The target is an outer membrane beta-barrel protein from Helicobacter.

Target sequence: MLAAALFVGFAGSSAQALPLLGLEAGGIVGLNVGEHIRDININFNKSDLAYASYLSYGAYARLWIKTPLRIAPFIKWEDVATKGIAAEERFNNVQYGGVVGIPLLGIITPYIGGSYSTFTRQYENTWAFNYGVHITFPIVPIAFGIDGSFQRPKTEGHKVDLHRIGVTLALQF

Starting minibinder: EELTPERIEILLKIVRRAKEYVRPALRDAKEEAEEDDDDDIKAVITFLSLLLEQLDTMEKMLEAMQ

Predicted complex (target, then binder):
Amino acid sequence: MLAAALFVGFAGSSAQALPLLGLEAGGIVGLNVGEHIRDININFNKSDLAYASYLSYGAYARLWIKTPLRIAPFIKWEDVATKGIAAEERFNNVQYGGVVGIPLLGIITPYIGGSYSTFTRQYENTWAFNYGVHITFPIVPIAFGIDGSFQRPKTEGHKVDLHRIGVTLALQF
Amino acid sequence: EELTPERIEILLKIVRRAKEYVRPALRDAKEEAEEDDDDDIKAVITFLSLLLEQLDTMEKMLEAMQ
């Protein structure tokens, strides 16, 4: 119901869509937190550090549709490093999907969504849960935030938890 | 919605509170790195440093708008 109503509203305004769109393109730097997230809190403890992986980095683009409920299709590419199955090897992960967010306080938009996720190594394609916070300022065309994804791709007959959280910096027009 | 003075004040409180949480975590990570300088702790330090820089930038921009 809600998604259908938003789709119809967006389609009806597409002829005047340029003022309603925000193209975001930027970079992301993040960590693979692993399957143990119990200690992501204000005071990081040693168990959180023990599950952290090497830094991952990437680039992404999102097209924000500035309806009252913000909707953004996106593509995200990351060069991921983990200690697990693909231990000392880096692999590429590309996610295609969309997020929905609620604009708050003028500049902040928490969001959730999902994506289809593909890999360059022996991981099977899968669906990812996506989430984050998007922050823009009226003075400059800069956006930043936090972007996370959780997915459980299979490799060699078993599922591997990949939960990444990253910091984003982007331009938005 | 408009970025009002009331909203700027709320946002500043959120940012400053977040910084109060990130700073101790970064200090703890740096202290641990002095004992065991492996790649896991280096990645955490880099991530927390970037996050803290982002929060500091937000704070300065919001203060400039007051």
């Amino acid at each position: 119901m809600l998604a259908a109503a938003l789709f119809v509203g967006f389609a009806g305004s597409s002829a005047q869509a340029l003022p309603l769109l925000g193209l975001e393109a930027g970079g992301i730097v993040g960590l693979n937190v692993g399957e143990h997230i119990r200690d992501i809190n204000i005071n990081f403890n040693k168990s959180d550090l023990a599950y952290a992986s090497y830094l991952s980095y990437g680039a992404y683009a999102r097209l924000w549709i500035k309806t009252p409920l913000r909707i953004a299709p996106f593509i995200k590419w990351e060069d991921v490093a983990t200690k697990g199955i693909a231990a000392e090897e880096r692999f590429n992960n590309v996610q295609y999907g969309g997020v929905v967010g609620i604009p708050l306080l003028g500049i902040i938009t928490p969001y959730i969504g999902g994506s289809y996720s593909t890999f360059t190594r022996q991981y099977e394609n899968t669906w990812a849960f996506n989430y984050g916070v998007h922050i823009t300022f009226p003075i400059v065309p800069i956006a930043f935030g936090i972007d996370g994804s959780f997915q459980r791709p299979k490799t060699e007959g078993h599922k591997v938890d990949l939960h990444r959280i990253g910091v984003t910096l982007a331009l938005q027009f | 919605e408009e970025l009002t003075p009331e909203r700027i004040e709320i946002l500043l409180k959120i940012v400053r509170r977040a910084k109060e949480y990130v700073r101790p975590a970064l200090r703890d990570a740096k202290e641990e790195a002095e004992e065991d300088d492996d790649d896991d702790i280096k990645a955490v330090i880099t991530f927390l440093s970037l996050l803290l820089e982002q929060l500091d930038t937000m704070e300065k921009m919001l203060e400039a708008m007051q």

All structures and binding effects here are computed, and would need experiments to confirm them.

## Trial 1

The R7Y/D39N/M58V mutations leave predicted affinity about unchanged. Binder Y7 rests against target L105 as the arginine did, while N39 leaves target Y54 and only grazes E88. The shorter V58 keeps target F144 but lets go of I135 and F137, and binder M61 now reaches F144 too. Gains and losses may cancel, and the starting design remains the parent.

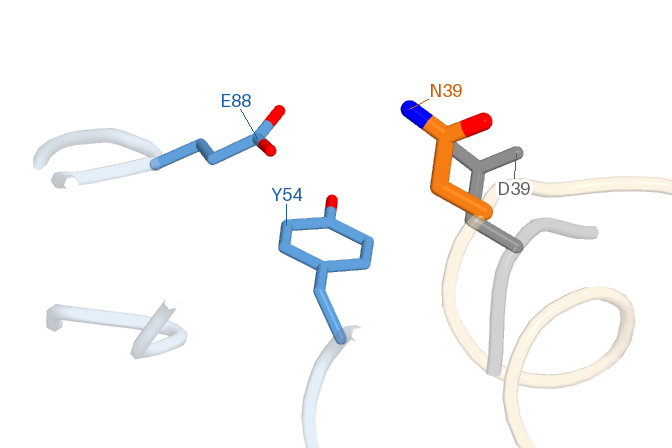
D39N near target Y54 and E88, with the old side chain gray, the new one orange and target residues blue. Here and below, any dashes link polar atoms that lie close in one sampled model; a bond that most other predictions lack is treated as absent in the text.

## Trial 2

Summary for V44I/T46S/L50S: predicted binding goes sharply downward, and the variant cannot be placed reliably on the target. In the parent, binder V44 skims target L31, T46 meets L55 and L50 covers V29. Both serines remove nonpolar surface from these contacts, a plausible cause, though the three effects cannot be separated.

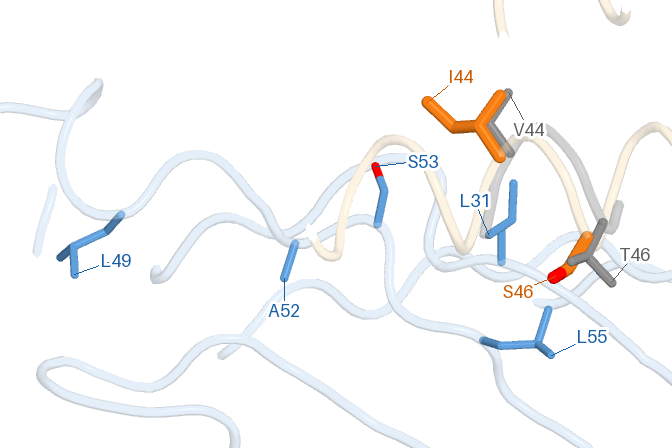
V44I and T46S with target L31, S53 and L55.

## Trial 3

Basically, M58I pushes predicted binding upward. Like valine in trial 1, binder I58 keeps target F144 and gives up I135 and F137, while binder M61 gains F144. Isoleucine is less flexible than methionine and larger than valine, so it may fit more snugly beside the aromatic ring, although the contacts alone do not explain the gain. This variant becomes the parent.

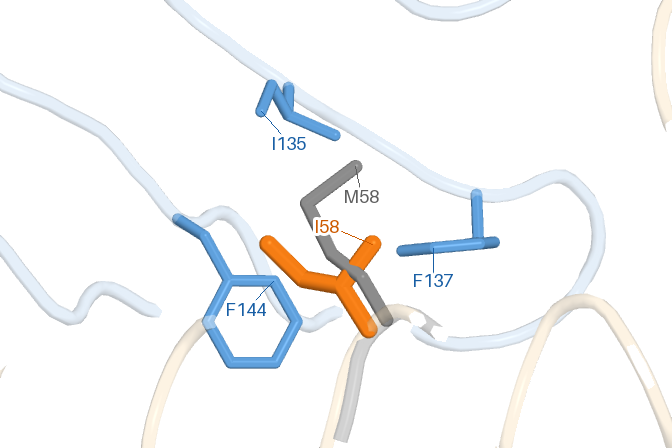
M58I with target I135, F137 and F144.

## Trial 4

Y21M/L48I/L51A vs. the parent: predicted to be much weaker, with no dependable binding pose. Binder Y21 and L48 have no lasting target contacts in the parent, whereas L51 lies against target I146 and V167. Alanine would leave a gap over these hydrophobic strand residues, though the other mutations could also disturb the binder's own fold.

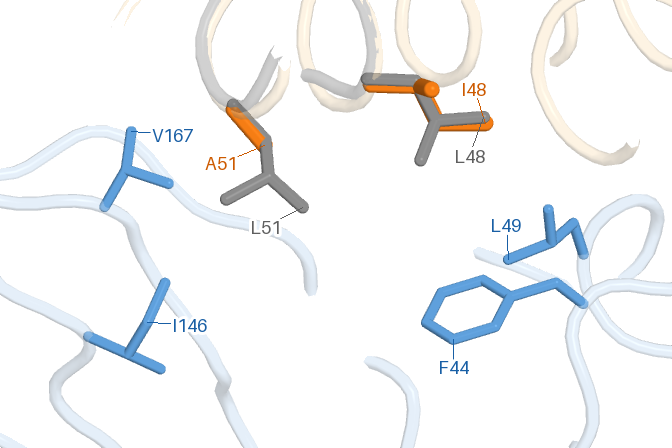
L51A and L48I overlaid on the parent's pose, with target F44, L49, I146 and V167.

## Trial 5

The D39Y/D40Y/A43I variant's predicted binding falls far short of the parent's, and its position on the target is uncertain. In the parent, binder D39 touches target Y54, D40 forms a salt bridge with K83, and A43 sits against Y54 and L55. All three replacements are bulkier and may crowd this target loop. Tyrosine also cannot keep the charge pairing.

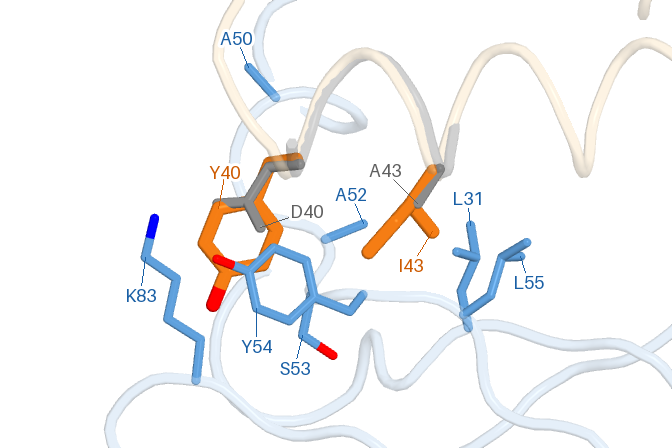
D40Y and A43I overlaid on the parent's pose, with target Y54, L55 and K83.

## Trial 6

The D40E/A43S/D56E mutations boost predicted affinity. Binder E40 trades the salt bridge with target K83 for packing against A52 and Y54. S43 keeps alanine's contacts with target Y54 and L55, and its small hydroxyl adds a hydrogen bond to the L55 backbone. Binder position 56 stays off the interface. A closer fit to the loop is a likely explanation, but no mutation is tested alone. All three carry forward into the new parent.

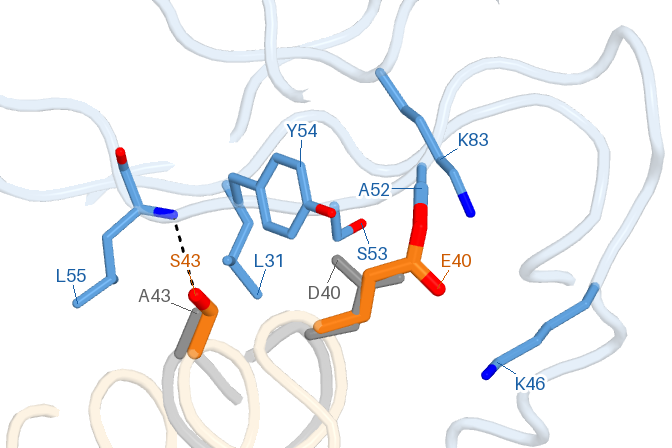
D40E and A43S with target A52, Y54, L55 and K83.

## Trial 7

Summary for L11N: the predicted direction is steeply downward, and no convincing complex emerges. Binder L11, on the first helix, normally nestles against target L105 and I107. Asparagine puts a polar amide against side chains that offer it no hydrogen bonds. As a lone mutation, it is good evidence that this position needs a hydrophobic residue.

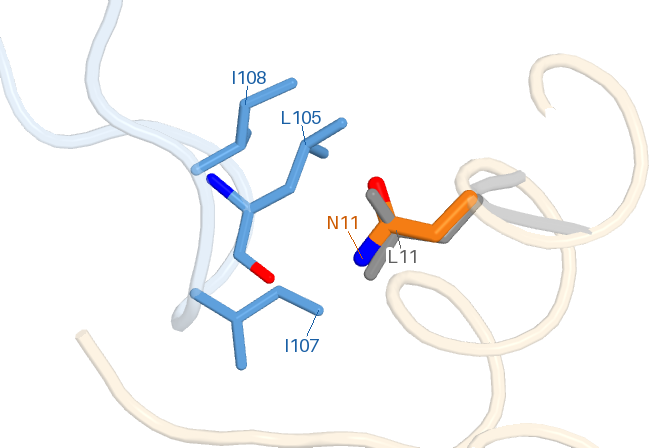
L11N overlaid on the parent's pose, with target L105, I107 and I108.

## Trial 8

Basically, E40I/T46W/L51I drives predicted binding far downward, leaving the pose unresolved. The parent has binder E40 against target A52 and Y54, T46 against L55, and L51 against V167. Tryptophan may be too large beside L55, and the isoleucines branch close to the backbone, which could alter how the helix sits. Any of the three could be responsible.

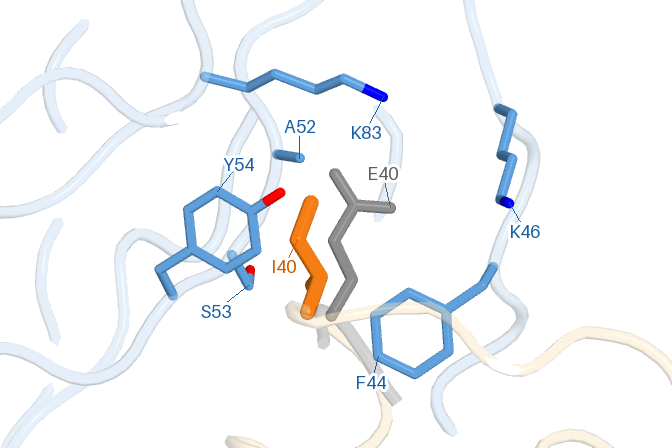
E40I overlaid on the parent's pose, with target A52, Y54 and K83.

## Trial 9

E2I/D28E/D38P vs. the parent: much weaker in the prediction. Binder position 2 still only brushes target G106, and positions 28 and 38 remain off the interface. Elsewhere, binder E1 and E40 gain salt bridges with target R70 and K83, but S43 loses its hydrogen bond to the L55 backbone. Proline in the loop before the second helix may reposition that helix's start, an indirect effect the contacts cannot confirm.

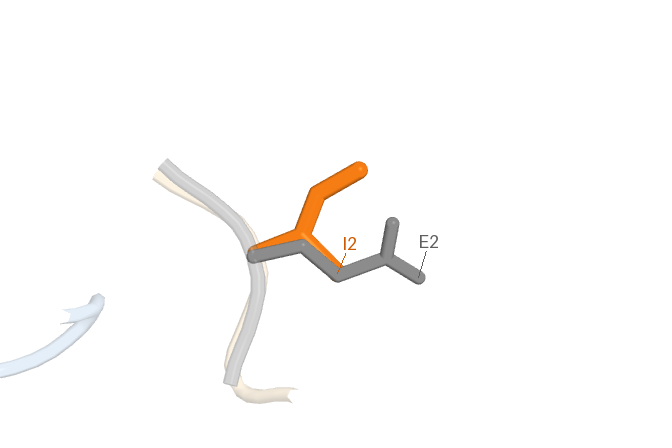
E2I, with no target residue close enough to be drawn.

## Trial 10

The L11M/I41V/L51F variant is predicted to underperform the parent by a wide margin. Binder M11 keeps target L105 and I107 and adds I108, while F51 keeps V167 and adds I146. Binder V41 stays off the target, and E40 pairs with target K83. The contacts do not account for the loss, and show that touching more of the target need not mean fitting it better.

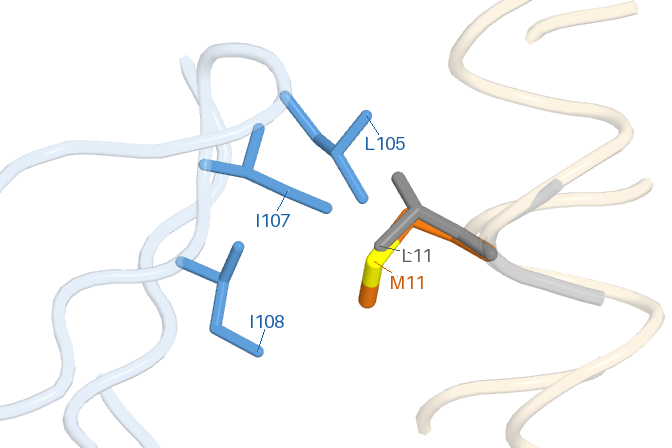
L11M with target L105, I107 and I108.

## Trial 11

The E40F/F47W/L62H mutations severely compromise predicted affinity, and the model finds no trustworthy placement. In the parent, binder F47 spreads across target G30, L31, I165, G166 and V167, where the glycines leave room for a flat ring. Tryptophan may overfill that space. Histidine also brings polarity to binder L62's contact with target F137, and phenylalanine replaces E40 beside A52 and Y54, so the cause is uncertain.

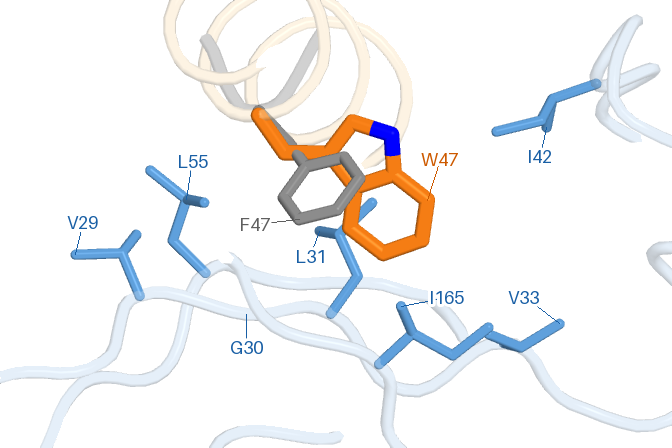
F47W overlaid on the parent's pose, with target G30, L31 and I165.

## Trial 12

Summary for E2L/V44F/T57F: predicted binding heads far downward. Binder L2 only skims target L105 and G106, and F44 grazes L31 while losing valine's faint contact with S53. Binder F57 meets target F144 as threonine did, but binder M61 no longer does. The larger ring may displace M61, so the added bulk seems to buy little useful packing.

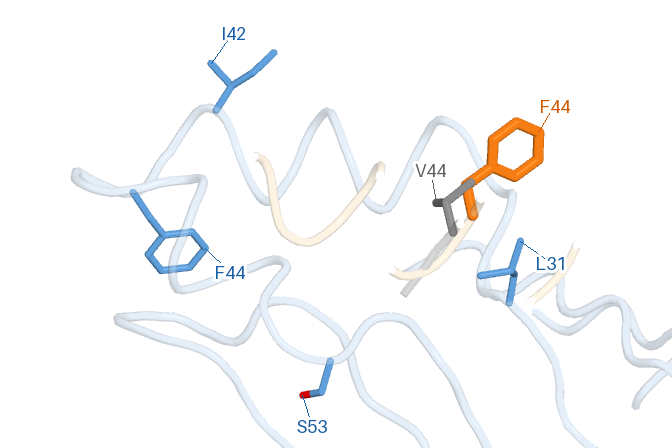
V44F with target L31, I42, F44 and S53.

## Trial 13

Basically, R7Q pushes predicted binding downward. Binder Q7 still touches target L105, but the binder shifts, with L3 gaining target G106 and E40 pairing with K83. Tyrosine at position 7 was tolerated alongside other mutations in trial 1, so a positive charge seems dispensable. A large side chain able to cover L105 may matter more.

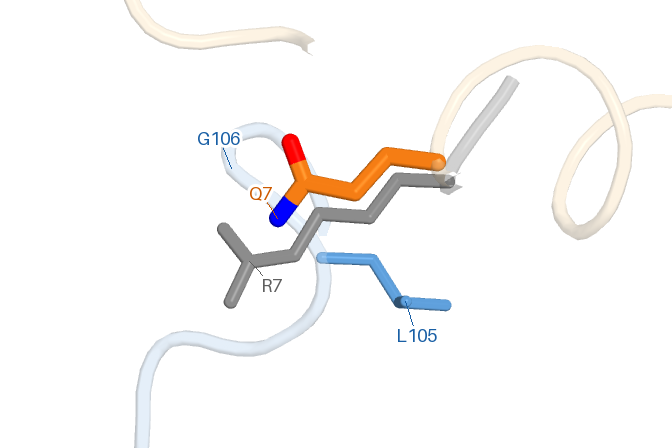
R7Q with target L105 and G106.

## Trial 14

E1D/E2D/F47L vs. the parent: predicted to be weaker. Binder L47 keeps target L31 and V167 but no longer covers G30, I165 or G166, and binder S43 loses its hydrogen bond to the target backbone. Binder D1 gains a salt bridge with target R70, while D2 stays marginal at G106. The lost ring is the likeliest cause, though it is not tested alone.

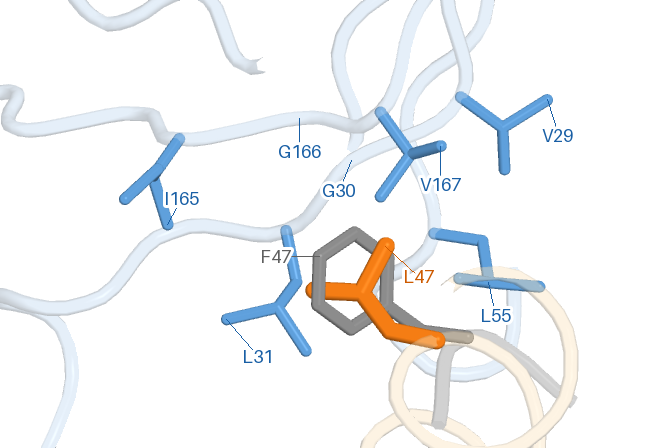
F47L with target G30, L31, I165, G166 and V167.

## Trial 15

The Y21F/S43T/L62W variant's predicted binding trails the parent's by far, and the pose moves. Binder T43 touches target S53, Y54 and L55 but lacks serine's hydrogen bond, perhaps because its methyl group turns the hydroxyl away. Binder W62 extends beyond target F137 to I107 and I135, while binder M65 loses F137. Binder F21 stays off the target. Extra bulk at either end of the second helix may unseat it.

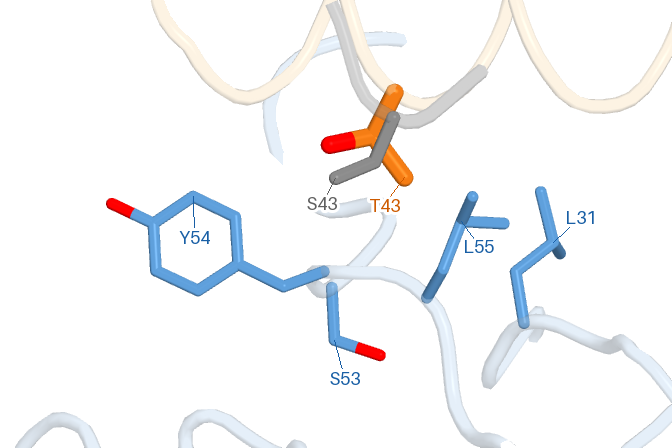
S43T with target S53, Y54 and L55.

## Trial 16

The E1D/A25K/T46V mutations largely spare predicted affinity. Binder V46 has nearly threonine's shape and keeps the contact with target L55, suggesting that size matters here more than the hydroxyl. Binder D1 still grazes target G106, K25 stays off the interface, and E40 loses target Y54. The parent is retained.

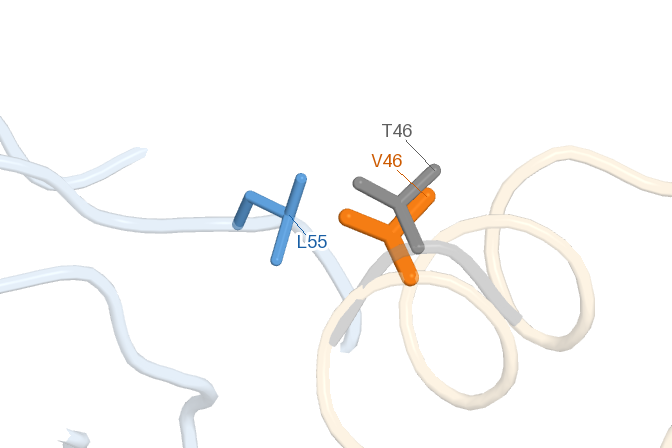
T46V with target L55.

## What this target wants

The best design comes from trial 6 and carries D40E/A43S/D56E/M58I. It is predicted to bind far better than the start, with a confidently modelled interface.

Final sequence: EELTPERIEILLKIVRRAKEYVRPALRDAKEEAEEDDDDEIKSVITFLSLLLEQLETIEKMLEAMQ

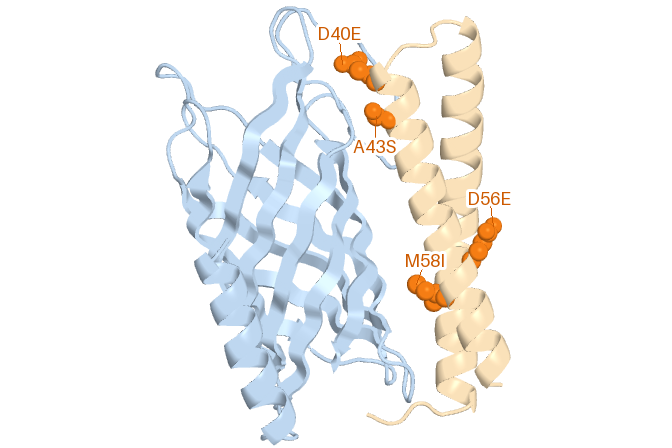
The final complex, with the target pale blue, the binder pale orange and the side chains that differ from the start as orange spheres.

The predictions favor a closely fitted, mostly hydrophobic face along the binder's second helix. At its center, phenylalanine at 47 covers the target strands around G30 and G166, with leucines at 50 and 51 against V29 and V167. Binder Q54 supplies a hydrogen bond to the target T168 backbone. Further along, isoleucine is preferred at 58, joining binder T57, M61, L62 and M65 around target F137 and F144.

Against the target's A52–L55 loop, the favored combination is glutamate at 40, a small hydrogen-bonding serine at 43, and threonine or valine at 46. Against target L105 and I107, the first helix does best with leucine at 11 and a large side chain such as arginine at 7.

The predictions disfavor a polar residue at 11 and, from combined mutations only, replacing F47 or L51, shrinking L50, or adding bulk at 43, 44, 46, 57 or 62. Salt bridges to target R70 or K83 appear in several variants predicted to be weaker, so they seem a poor substitute for shape fit.